The target is a 3'-5' exonuclease from Clostridioides difficile.

Target sequence: MDNIISVLNDVVFLDIEVSGLDCLNSEILEVGAVKVKDWKIYTYESLIKNKFEVPVEVFSVCKNLDKNDLEIANEIELVEDRLVNFVEDSFIICHDLSLKKKFLEYHMPKLKNKFIDLIELAVILEPYYQDYSSEYLKITLTICNSKVENRAL

Starting binder sequence: MRRRRRRRSRRKAERYLFWFLKAIAELEEFGPAFEKIMEKYGGDPGAEPFEEVLRAFMRNPRGREIFDRVFERLILRVLRREER

Backbone model:
Amino acid sequence: MDNIISVLNDVVFLDIEVSGLDCLNSEILEVGAVKVKDWKIYTYESLIKNKFEVPVEVFSVCKNLDKNDLEIANEIELVEDRLVNFVEDSFIICHDLSLKKKFLEYHMPKLKNKFIDLIELAVILEPYYQDYSSEYLKITLTICNSKVENRAL
Amino acid sequence: MRRRRRRRSRRKAERYLFWFLKAIAELEEFGPAFEKIMEKYGGDPGAEPFEEVLRAFMRNPRGREIFDRVFERLILRVLRREER
């Protein structure tokens, strides 16, 4: 309340990959997060073992997702516990929050943090956009990232 | 060389942080410093360059003021939306 600086210095950017569009009939297959705390960066990621057959087209779209890796991945209950410990009380920033929040609330109910939609941040930071639709904003984010293409490690 | 790639979800979360820092840097003319730091790492180095970016912001009193002002505005707007 009196320490807004500490809130900015304690935030998590998070994304998930899912097996479909309906959280009741689809699963979270992986989670990834980047935490900013005390001006340091921490990261977390995990595959999540599927309980039901994953549609074939999911593997076609997500080339780094291997059916064999999913079979030996951690159960969602363990990943939920580890994620809760990782995020602590931080605000969570997520793009396209309406879909992803439904998945997280349904499949990871222990995760009680407050969420901020990256689209809302974009509206505040870039008030001159003529279009704030998910599609336009995704293009903007993608273009910014693509300027760092052709990397080798 | 075979290196285990970061998960797609983690790469996307890192890109959200990248966008956030870049947007703030451009608002307050930190853009050249941000780009110079990012040039050192090339490619897709994960989150490692972001600690250097954060330190650069924190060494500059204006950078700290920018973070405070931006986050106050963002947090207040989100909290108002949640109080329906």

All structures and effects described here are computed predictions, untested by experiment.

## Variant 1

The binder substitutions R15->N, D68->Y and I75->F are together predicted to be neutral. Position 15 makes no steady contact either way, Y68 only grazes target I5 and L8, and position 75 trades target F91 for V7 and L8. The starting design remains the parent sequence.

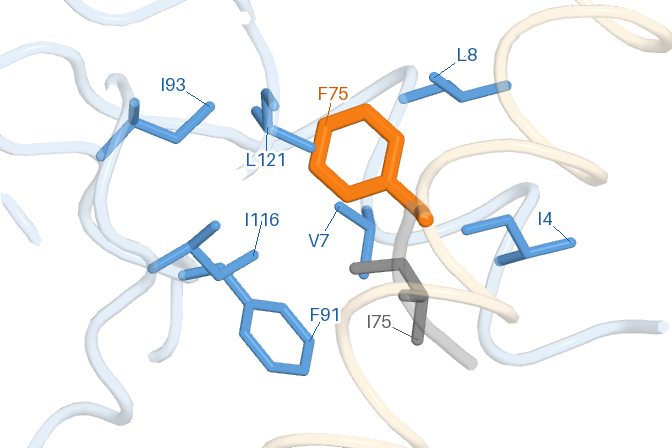
I75->F near target V7, L8 and F91, with the old side chain gray, the new one orange and target residues blue. In every panel, a dashed line is a polar contact in that particular model; a bond that most other predictions lack is treated as absent in the text.

## Variant 2

With S9->R, L27->E and L74->V, predicted binding is reduced. No reliable pose emerges. Binder S9 normally hydrogen-bonds to target E30 and the backbone of V31 and G32, a close fit that may exclude arginine. Shortening binder L74 could also cost packing against target L121 and I124.

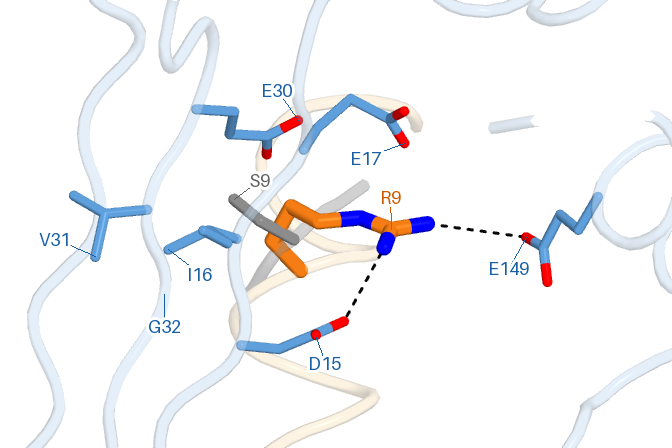
S9->R beside target E30, V31 and G32.

## Variant 3

A13->D alone is predicted to be strongly deleterious. Binder A13 rests against target F13, L14 and A33. The variant cannot be placed confidently, plausibly because burying a carboxylate among these nonpolar residues is costly.

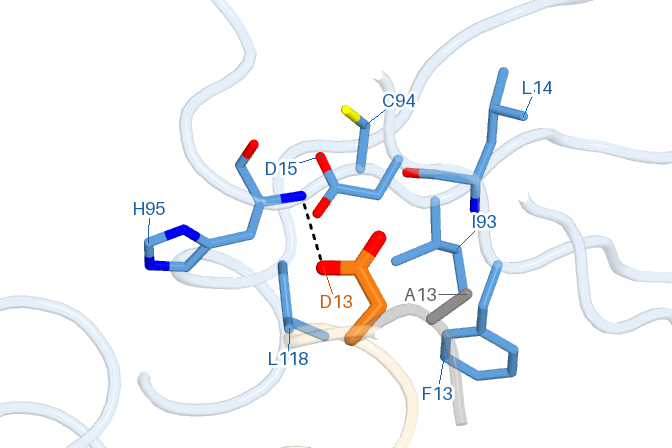
A13->D near target F13, L14 and D15.

## Variant 4

L17->A is predicted to weaken binding. Binder L17 covers target F13 and V36, and alanine probably leaves that hydrophobic patch underfilled, although the new pose is uncertain.

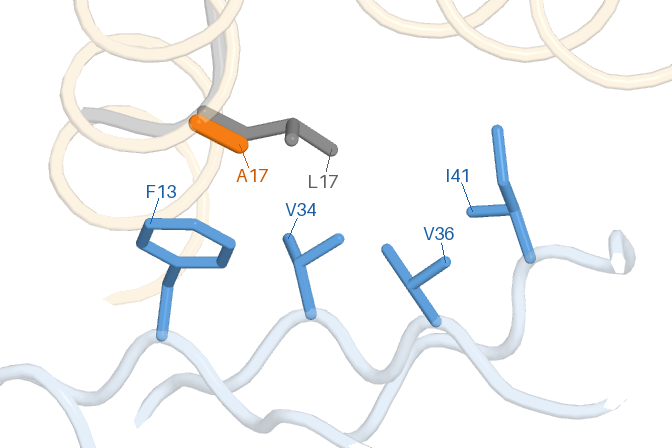
L17->A with target F13, V34 and V36.

## Variant 5

S9->Y, F18->H and R81->D are expected to reduce affinity sharply. Without a dependable pose, the parent's contacts suggest two causes: tyrosine may overfill the site of binder S9, and aspartate turns the salt bridge from binder R81 to target E120 into a possible repulsion. Binder F18 has no steady contact to lose.

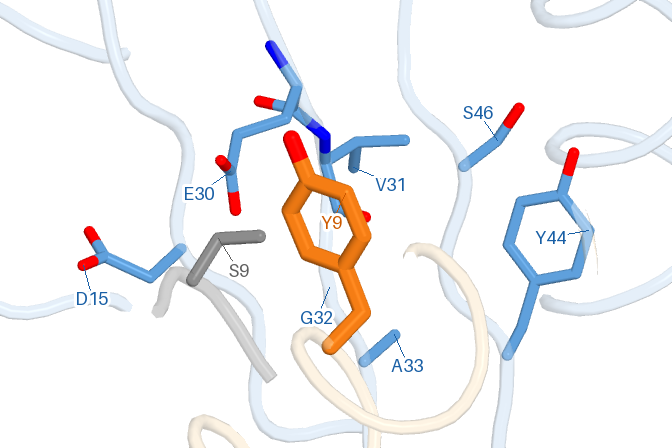
S9->Y, overlaid on the parent's pose, near target E30, V31 and G32.

## Variant 6

Predicted binding is improved by R5->K, M58->E and I75->A. Binder K5 brushes target N64, while E58 and A75 retain packing on target W39 and F91, respectively. Elsewhere, binder R73, V78 and R81 gain contacts with target I124, K114 and the F115 backbone. Their helix may settle better, though no single substitution can be credited. This becomes the parent sequence.

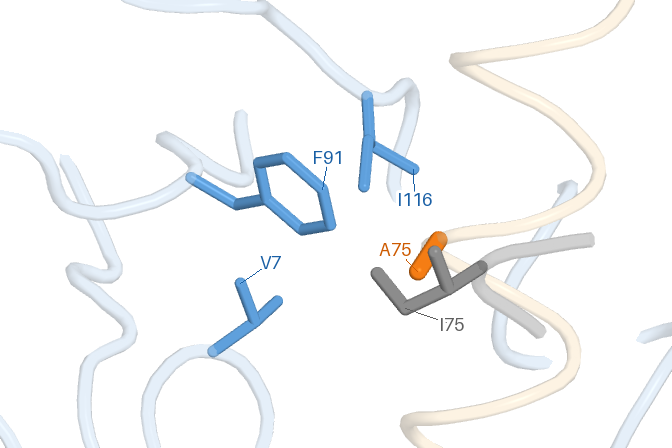
I75->A with target V7, F91 and I116.

## Variant 7

For R8->Y, V70->S and V78->I, the predicted effect is strongly negative. Binder Y8 keeps the backbone hydrogen bond to target E30 but cannot replace arginine's salt bridges to E17 and E149. Binder S70 lets go of target I124, and I78 retains only target I116. Both charge pairing and packing appear to suffer.

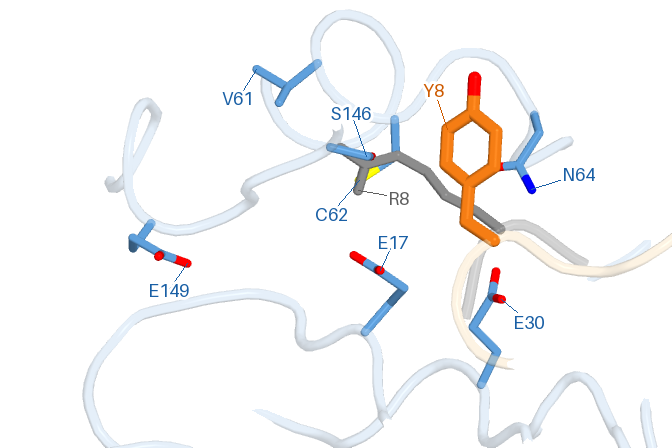
R8->Y near target E17, E30, N64 and E149.

## Variant 8

Y16->Q, F57->K and F71->Y are predicted to weaken binding greatly. Binder Q16 exchanges a hydrogen bond to target D15 for bonds to the L14 and H95 backbone, and binder Y71 loses target V11. The pose shifts, with binder K57 meeting target W39 while binder R64 and F67 leave it. Disturbed packing around this tryptophan may contribute.

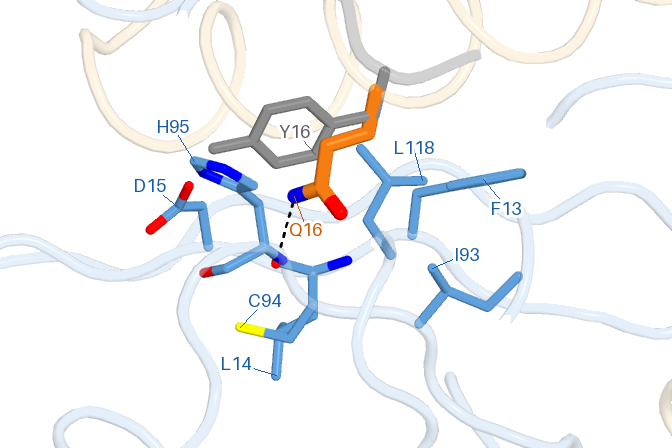
Y16->Q among target F13, L14, D15 and H95.

## Variant 9

The combination F67->H, R77->K and R81->M is predicted to be deleterious. H67 still touches target W39, and K77 still pairs with target E120. M81, however, loses both the salt bridge to target E120 and the hydrogen bond to the F115 backbone, a plausible but unisolated cause.

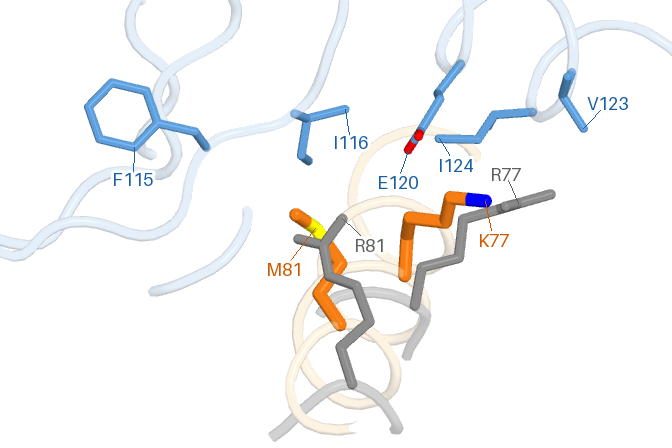
R77->K and R81->M near target F115, E120 and I124.

## Variant 10

After F20->M, E51->I and E72->F, predicted binding is greatly reduced. The binder has no trustworthy placement. In the parent sequence, F20 spans target F13, L121 and L125, which flexible methionine may cover less well. Changes where binder E51 and E72 meet target I41 and I4 could also matter.

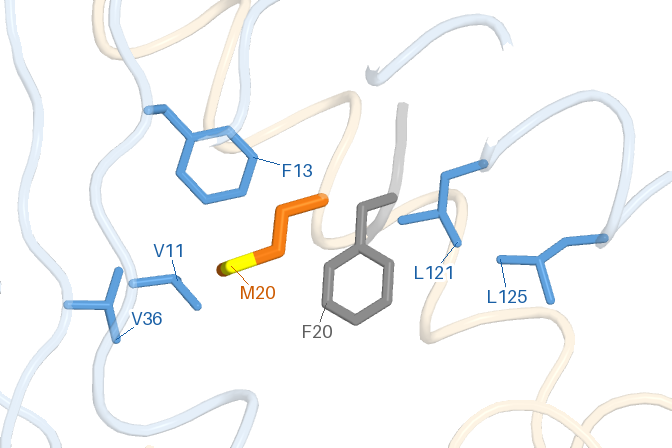
F20->M with target F13, L121 and L125.

## Variant 11

R7->S, Y16->S and W19->Q leave predicted binding essentially unchanged. Binder S7 loses the salt bridge to target E30 but hydrogen-bonds to E45, and binder positions 16 and 19 shed much of their packing. New contacts, including binder K12 to the target I16 backbone, may compensate, but do not fully explain this tolerance. The parent sequence is retained.

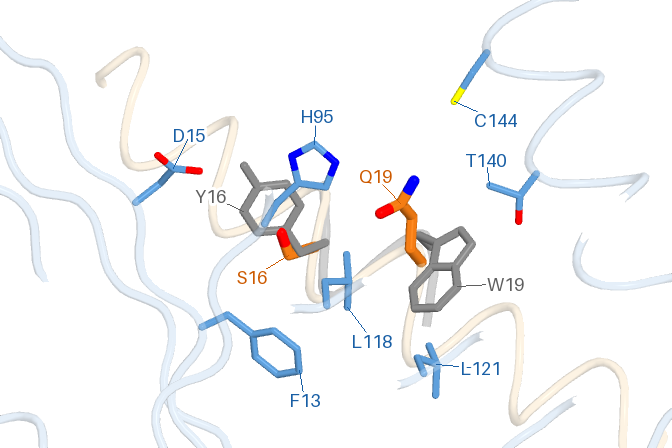
W19->Q and Y16->S near target F13, H95 and L118.

## Variant 12

R77->Y is expected to enhance affinity. Tyrosine replaces the salt bridge to target E120 with a hydrogen bond and lies against both E120 and I124. A ring with a polar tip seems to suit this partly charged, partly hydrophobic surface. The substitution joins the parent sequence.

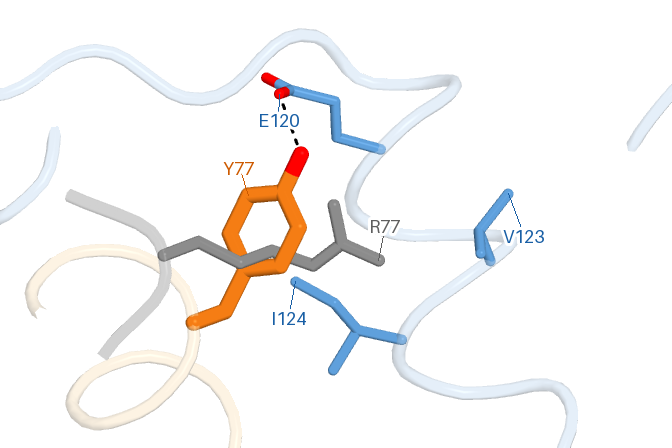
R77->Y beside target E120, V123 and I124.

## Variant 13

R8->Y, A13->I and V78->F have a strongly negative predicted effect. The pose is unresolved, so the causes are inferred. Tyrosine cannot form the salt bridge to target E17, isoleucine may crowd target F13, L14 and A33, and phenylalanine may be too large beside target F91 and I116.

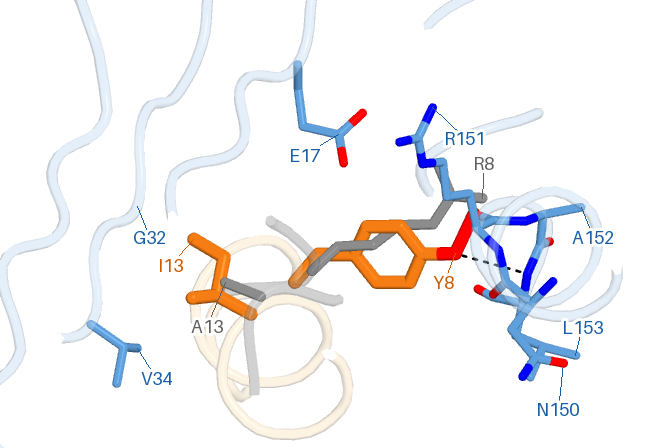
A13->I and R8->Y with target E17, G32 and V34.

## Variant 14

L17->E, L54->W and L74->F are predicted to be highly deleterious. No convincing complex is obtained. All three leucines occupy largely hydrophobic sites: glutamate would bring charge to target F13, V34 and V36, while the aromatics may crowd target W39 and I124.

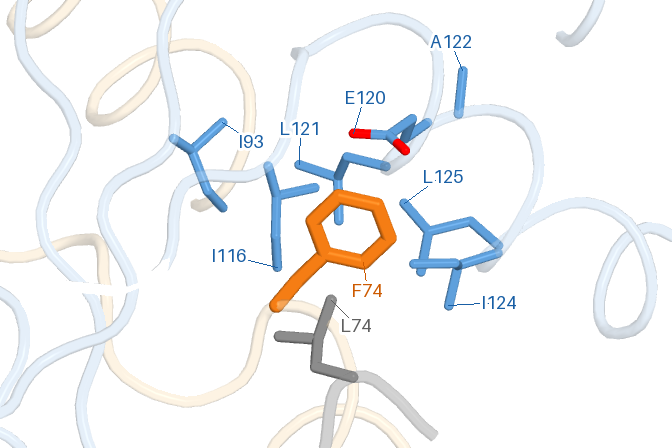
L74->F, overlaid on the parent's pose, near target I116, L121 and I124.

## Variant 15

With R7->S, L17->A and E26->V, predicted binding is much reduced. Binder S7 loses the salt bridge to target E30, A17 loses target V34 and V36, and position 26 still makes no steady contact. Binder S9 also loses its bonds to the target V31 and G32 backbone. Since L17->A is unfavorable alone and R7->S appears in a neutral variant, the missing leucine probably contributes.

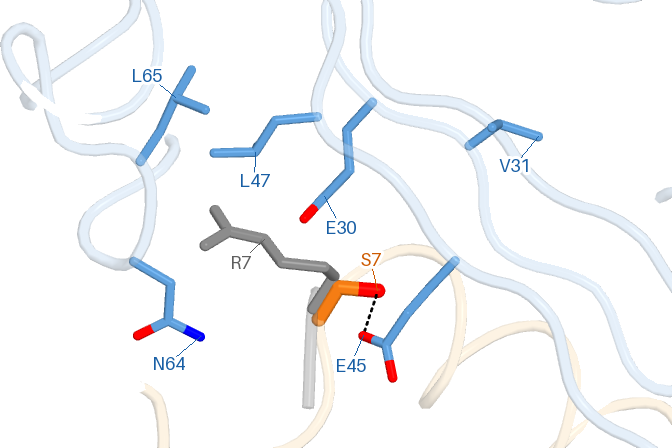
R7->S near target E30, E45, L47 and N64.

## Variant 16

L27->Y, E51->K and F71->Y are predicted to strengthen binding. Binder position 27 leaves target Y128 and Y129, K51 keeps packing on target I41 without the former hydrogen bond, and position 71 moves from target N9 and V11 to L8 and N9. These contacts do not readily explain the gain. All three substitutions are kept.

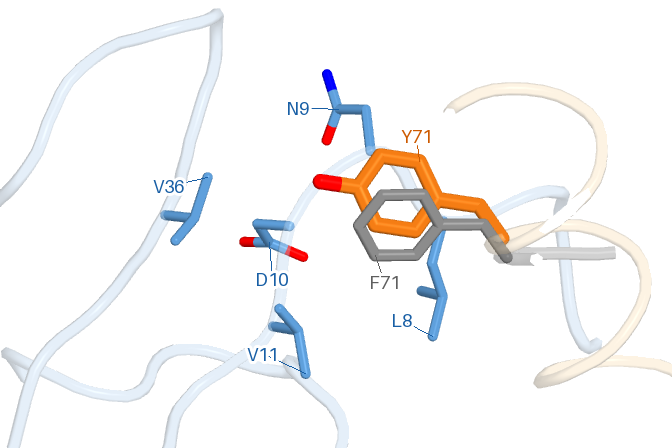
F71->Y beside target L8, N9 and V11.

## Final design

Variant 16 is the best overall, with predicted binding far better than at the start. It carries R5->K, L27->Y, E51->K, M58->E, F71->Y, I75->A and R77->Y.

Final binder sequence: MRRRKRRRSRRKAERYLFWFLKAIAEYEEFGPAFEKIMEKYGGDPGAEPFKEVLRAFERNPRGREIFDRVYERLALYVLRREER

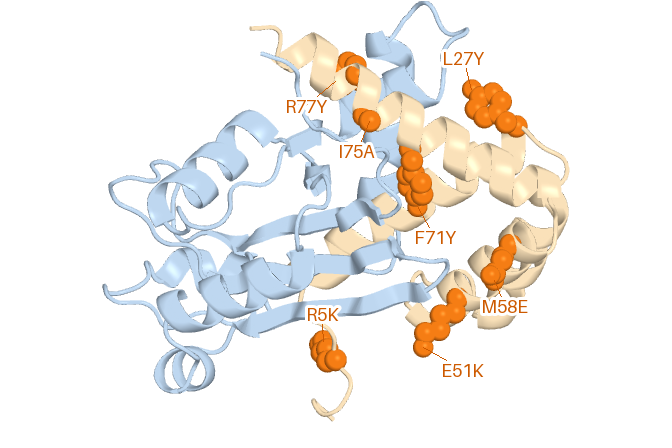
The final complex, with the target pale blue, the binder pale orange and side chains that differ from the start as orange spheres.

## What the predictions favor

The predictions favor small residues where the binder's first helix meets the target's strands: S9 to hydrogen-bond with target E30, V31 and G32, and A13 against target F13, L14 and A33. Nearby, basic binder residues R8, R10 and K12 pair with target E17 and E45.

Hydrophobic side chains carry much of the rest: binder L17 and F20 around target F13, L54 at target W39 and I41, and L74 and V78 beside target F91. At target E120, tyrosine is preferred to arginine at binder position 77, while R81 supplies the salt bridge. Binder R7, Y16 and W19 tolerate joint replacement despite their extensive contacts, and position 75 needs no bulk.

The clearest changes to avoid are an acidic residue at binder position 13 and truncation of L17, each tested alone. Combined substitutions argue more tentatively against bulk at positions 9 and 13, loss of arginine at 8 or 81, and enlargement of L54, L74 or V78.